# Reading a nanobody interface with a DUF1318 protein

A lysine on one helix of the target, a DUF1318 domain-containing protein from Alteromonadales, offered a binder two kinds of chemistry: a hydrocarbon stem to lie against and a positive tip to pair with.

Target sequence: MKKWLILLFCALSFNVMALDLQGAKEKGLVGERPDGMVGVVVQSAEAKQVVKSINAKRLQAYKKIASKNNMSVDQVAVLAGEKAIQKTPKGQFILNGAGKWVKK

Starting nanobody (VHH): QVQLQESGGGLVQPGGSLRLSCAASGFTLSTALMSWVRQAPGEGREWVSSIWSRLGLTYYADSVKGRFTIARDNVKNTLYLLMDSLKSDDTAVYYCAKDNDDFDADNLFDYWGQGTQVTVSS

Here is the predicted structure of the unmutated complex.
């Protein structure tokens, strides 16, 4: 855990790598939606690119799961969204039933 | 270790009712996305229903909406499927399944029960 205090400071210096989903969520730039997609919390080109890339990958995965289980893609996505919200750490954003971004 | 054990299957006439139970151990039922999945002879698996108890959300396949009800008892750590208005098409082995902790396109569920046979025949 002492290494992670150093990595918290190094995460602020995380300029060497492309922003991934985990980093974007930790920075409060993106959050989880109940429909199984990631959404933009703080508008930026960086956040929009993360959301676009991740949602494309998620859609492909949902299609595979739907086919294997005789489900619609929308049904899979909603189940995945509930799981993602439940697993979201304290302090990161989720979209609530009123359409508002809230911290867990 | 996670264990799931189904019971309550049997032979029933069309229009009849059954209640399936799934006793869970090794995890708290309310913290998981729990599902019923069925498989008829010679067919692929068919998702039936899911419940996410923290938000009270339930989901049903179109083929069972209005006839089946998924429920749970968090004190007994038990999942239920209440089946009404049963049809011959409902004949299958019914499995209780727990969601995979790691999202994986090939493995939506990581633990399954042994299954309980439901047979609807005239």

Every structure and binding verdict here came from computation rather than experiment. Residues are numbered sequentially along each chain, without an antibody numbering scheme.

That lysine, target K83, formed a salt bridge with D99 in the binder's CDR3 loop. One helical turn away, target L79 was surrounded by binder L33, W47, S50 and Y59. This design was the initial lead, and each mutant was built on the current lead of its time.

## 1. L55→R + D99→Y

Against the target, L55→R + D99→Y was predicted to be strongly unfavorable. Binder L55, in CDR2, had only grazed target E82 and Q86, whereas binder D99 had paired with target K83. The mutant could not be placed reliably. Tyrosine cannot supply that salt bridge, a plausible cause, although the arginine may also have contributed.

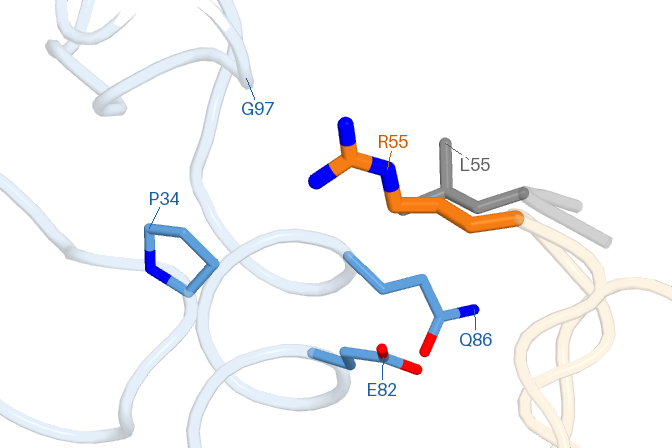
L55→R near target E82 and Q86, with the old side chain gray, the new one orange and target residues blue. Each close-up shows one of several predicted models, with close polar atoms joined by dashes; a bond that most other predictions lack is treated as absent in the text.

## 2. R54→L

The R54→L mutant was compared with the current lead, and its predicted binding was judged worse. This CDR2 arginine had made only glancing contact with target Q86, and its replacement gave no dependable pose. So slight a contact did not explain the loss.

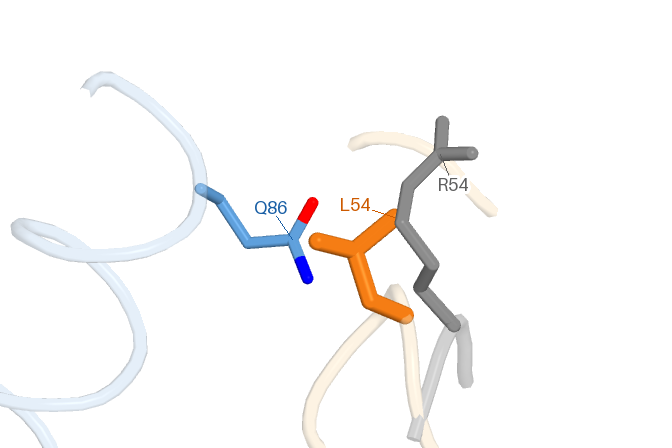
R54→L beside target Q86, with the mutant overlaid on the earlier pose.

## 3. W52→Y + D99→G

With W52→Y + D99→G included, the binder was expected to fall far behind the current lead. Binder W52, in CDR2, had rested against target Q86. Tyrosine offered a smaller ring, while glycine removed the charge facing target K83 and may have loosened CDR3. No trustworthy complex emerged, and the two effects could not be separated.

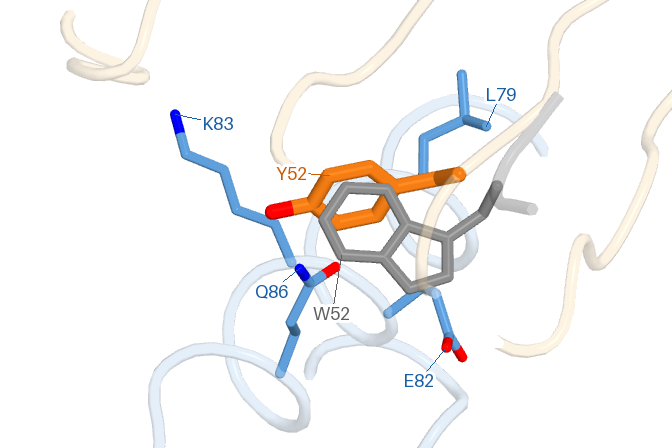
W52→Y near target L79, E82, K83 and Q86.

## 4. W52→Y + R54→I

The prediction for W52→Y + R54→I was unfavorable. Both original CDR2 residues had faced target Q86, and the new contacts were uncertain. The loss was smaller than when W52→Y accompanied D99→G, suggesting that keeping the aspartate mattered.

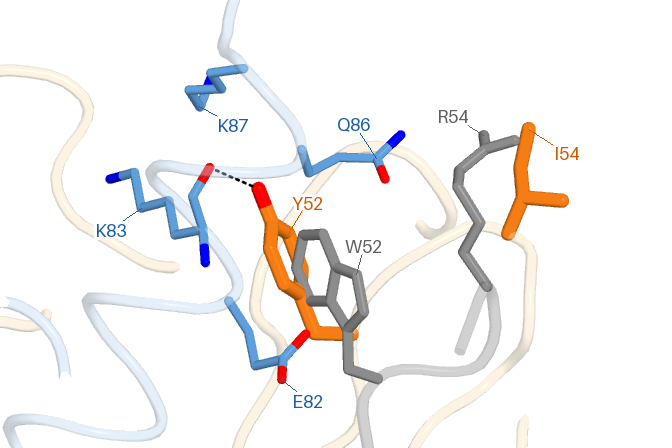
W52→Y + R54→I near target E82, K83, Q86 and K87.

## 5. A105→I

Scored against the current lead, the A105→I mutant was predicted to bind far better. The CDR3 alanine had scarcely reached target A61 and I65, whereas isoleucine lay against target R58, Y62, A80 and K83. Its neighbours gained contacts too: binder F103 met target K87, binder L108 met target A80, and binder D104 made a backbone hydrogen bond to target K83.

The larger nonpolar side chain probably filled space among the target's aromatic ring and hydrocarbon stems, helping to seat the loop. This mutant became the current lead.

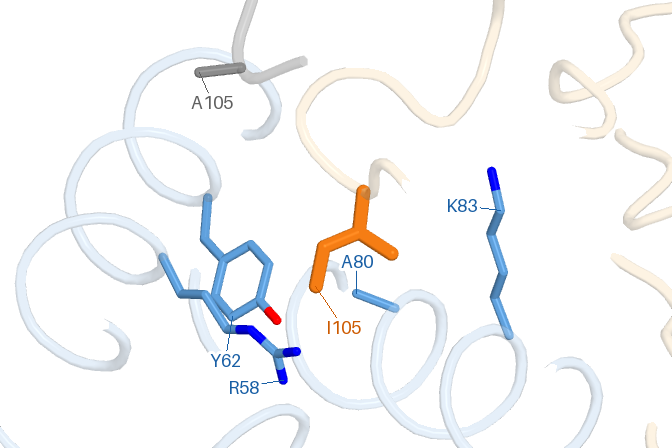
A105→I among target R58, Y62, A80 and K83, with the old binder overlaid on the new pose.

## 6. L108→V

Carrying L108→V, the binder was expected to underperform the current lead by a wide margin. The CDR3 leucine had pressed against target A80, but the mutant found no convincing placement. Valine is shorter and branches nearer the backbone, so it may have lacked the reach.

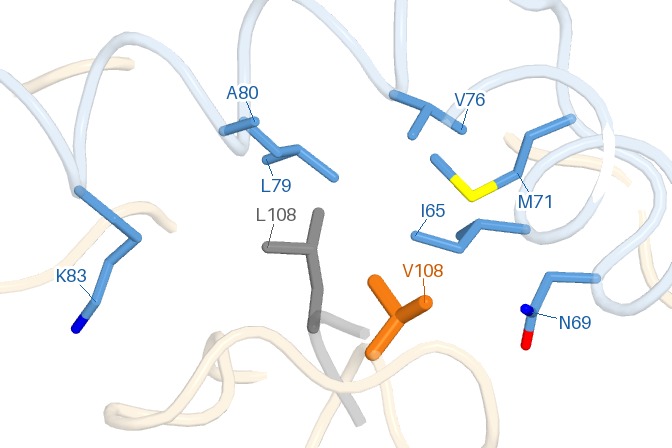
L108→V near target I65, V76, L79 and A80.

## 7. Y59→W

Y59→W was computed to be highly unfavorable. In CDR2, the tyrosine ring had covered the nonpolar side chains of target V78 and L79. Tryptophan may have been too bulky there, though no reliable structure was available to show a clash.

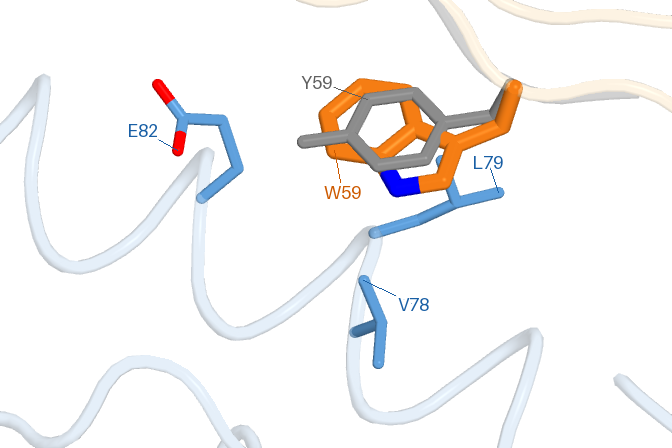
Y59→W near target V78, L79 and E82, with the mutant overlaid on the earlier pose.

## 8. D101→E + I105→P

The D101→E + I105→P mutant was judged far worse than the current lead in modelled binding. In CDR3, D101 had made a backbone hydrogen bond to target K87, and I105 had contacted target R58, Y62, A80 and K83. The new pose was unresolved. Proline could have bent the loop and sacrificed packing, but the longer acid could also have been responsible.

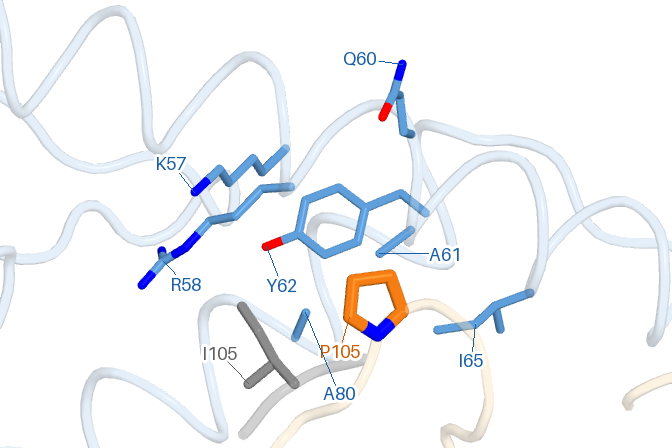
I105→P near target R58, Y62 and A80, with the mutant overlaid on the earlier pose.

## 9. W52→Y + D99→L

As long as W52→Y + D99→L was included, the binder was predicted to trail the current lead badly. Binder W52 had by now spanned target E82, K83 and Q86; tyrosine touched target V78 and E82. Leucine still lay along target K83 but could not form the salt bridge.

The pose shifted. Binder T31 and R45 gained backbone hydrogen bonds to target Q86 and N70, respectively, and binder D101 formed a salt bridge with target K83. However, binder W47 lost its backbone bond with target N69, and both it and binder S50 left target L79. The new polar contacts apparently did not compensate.

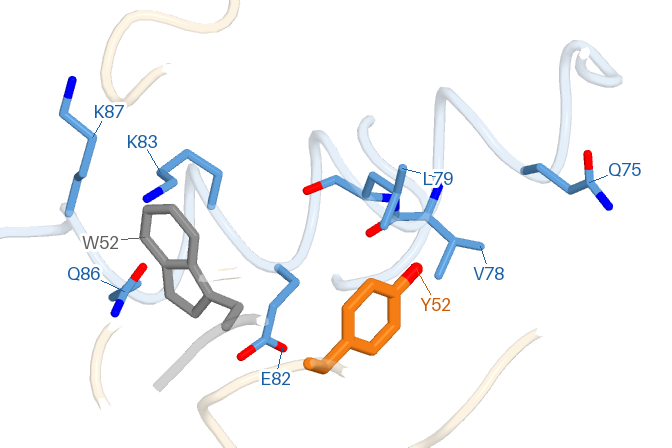
W52→Y near target V78, E82, K83 and Q86.

## 10. N100→D + D104→S

For this target, N100→D + D104→S was predicted to be favorable. Within CDR3, position 100 kept its backbone hydrogen bond to target K83, while position 104 lost its own and only brushed that lysine. Net charge was unchanged, so the acid may simply have been better placed, but the contacts did not establish why the pair helped. Both mutations joined A105→I in the current lead.

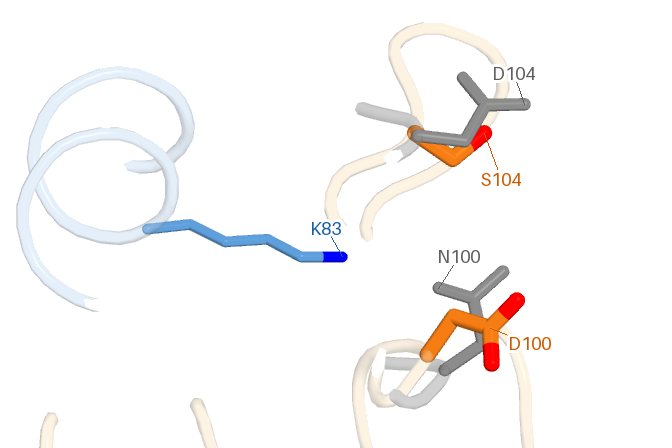
N100→D + D104→S around target K83.

## 11. D101→Y + N107→V

Set against the current lead, the D101→Y + N107→V mutant had far worse computed binding. Binder D101 had bonded to target K87 through its backbone, and N107, also in CDR3, had skimmed target I65 and K83. No credible pose remained. Removing an acid near two lysines may have hurt, though neither mutation was tested alone.

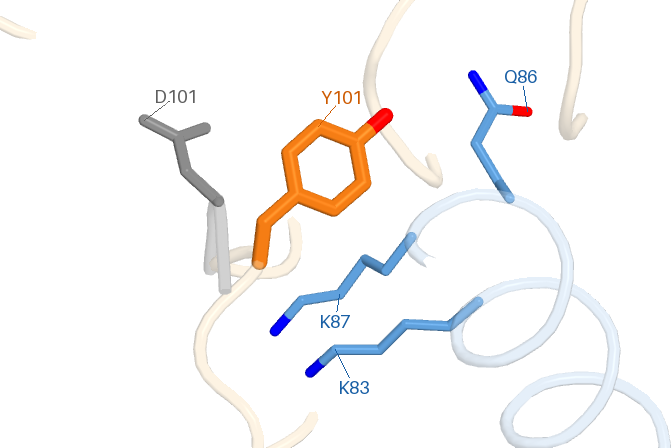
D101→Y near target K83, Q86 and K87.

## 12. L108→I

With L108→I in place, the binder was expected to underperform the current lead. Leucine had contacted target L79 and A80; isoleucine kept the former but traded the latter for target I65. Like valine, it branches close to the backbone, suggesting that shape mattered here as well as hydrophobicity.

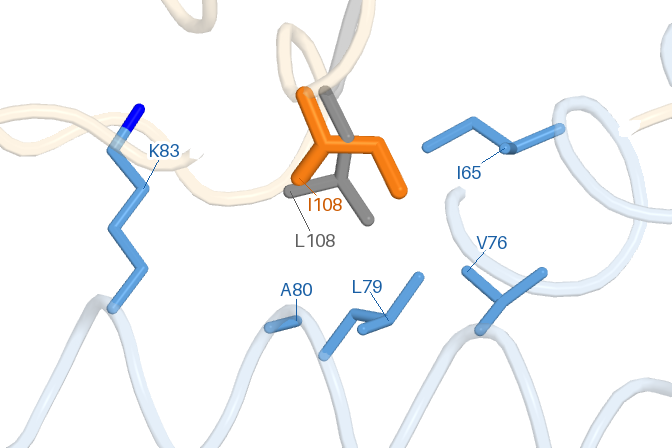
L108→I among target I65, L79 and A80.

## 13. Y59→F + D101→Q

Y59→F + D101→Q was modelled as strongly unfavorable. Phenylalanine still covered target V78 and L79, and glutamine retained the backbone bond to target K87. Elsewhere, binder R45 gained contact with target N69, while binder F103 lost target K87. These modest changes hardly explained so large a drop; the missing hydroxyl, the missing charge or both may have counted.

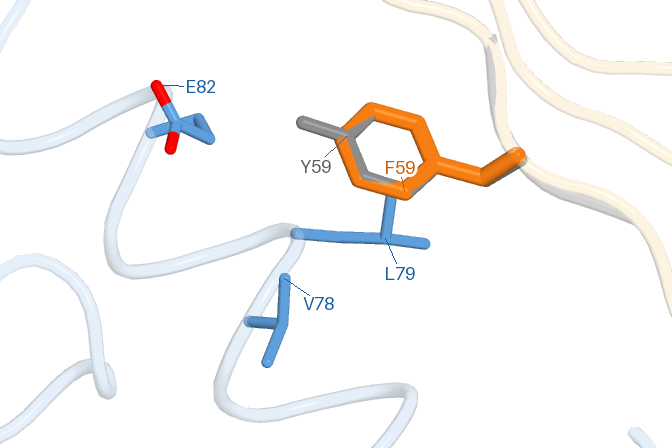
Y59→F near target V78, L79 and E82.

## 14. F109→G

The F109→G mutant was weighed against the current lead, and its predicted binding was far worse. This CDR3 ring had nestled against target I65, N69 and M71. Glycine removed it entirely, probably leaving a gap and a more flexible loop, and the binder could no longer be positioned with confidence.

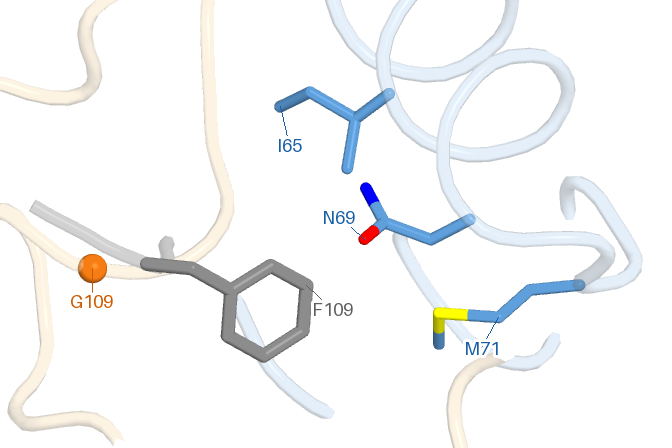
F109→G near target I65, N69 and M71.

## 15. D106→S

With D106→S included, the binder was expected to track the current lead closely. Both side chains barely reached target I65, suggesting that this CDR3 position contributed little. Binder R45 also came near the similarly charged target K68, with no evident net cost. The mutation was not carried forward.

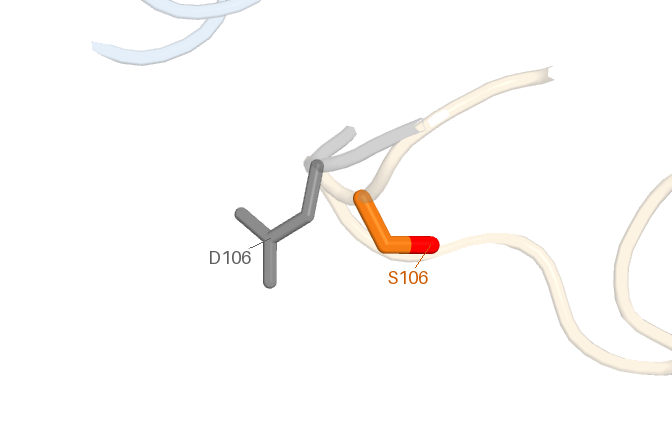
D106→S, with no target residue close enough to be drawn.

## 16. F103→Y + L108→Y

The computed verdict on F103→Y + L108→Y was sharply unfavorable. Binder F103 had leaned on target A84 and K87, and binder L108 on target L79 and A80. An added hydroxyl at 103 or a bulky ring at 108 could have disrupted this CDR3 packing, but the mutant's placement was too uncertain to tell.

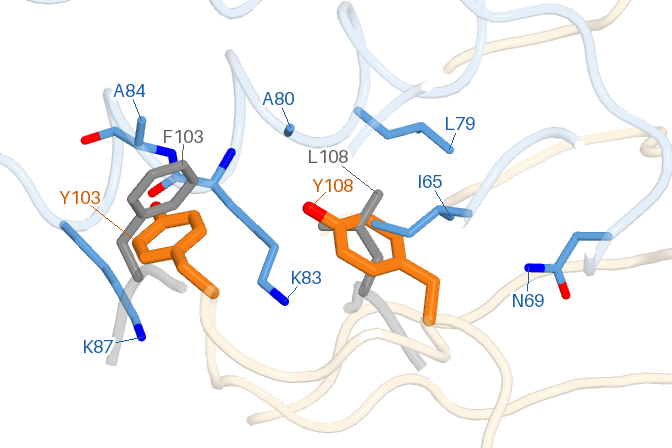
F103→Y + L108→Y near target L79, A80, A84 and K87.

## What the predictions favored

The best design overall carried N100→D + D104→S + A105→I. It was predicted to bind far better than the start, with moderate confidence in its interface.

Final sequence: QVQLQESGGGLVQPGGSLRLSCAASGFTLSTALMSWVRQAPGEGREWVSSIWSRLGLTYYADSVKGRFTIARDNVKNTLYLLMDSLKSDDTAVYYCAKDDDDFSIDNLFDYWGQGTQVTVSS

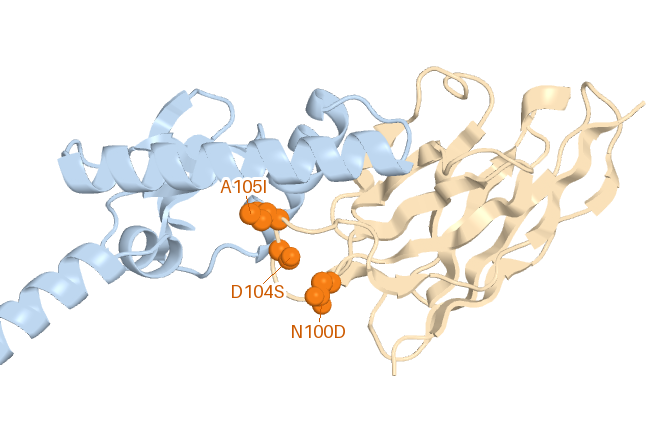
The final complex, with the target pale blue, the binder pale orange and the side chains of N100→D + D104→S + A105→I as orange spheres.

The predictions favored an acidic CDR3 facing target K83 and K87. Binder D99 supplied the salt bridge, while D100, D101 and D102 made backbone hydrogen bonds; D100 was assessed only together with S104.

Around this polar centre, they favored well-fitted nonpolar side chains on the binder: isoleucine at 105, finally resting on target R58; leucine at 108 against target L79 and A80; and phenylalanine at 109 against target I65, N69 and M71. Binder W52, Y59 and F103 laid aromatic rings along the helix bearing target K83, while framework W47, never mutated, bonded to the backbone of target N69.

The changes to avoid were shrinking binder residue 109, placing valine or isoleucine at 108, enlarging Y59 to tryptophan and making R54 nonpolar. Every mutant that replaced binder D99 or D101 was also predicted to bind far worse, although each carried a second mutation.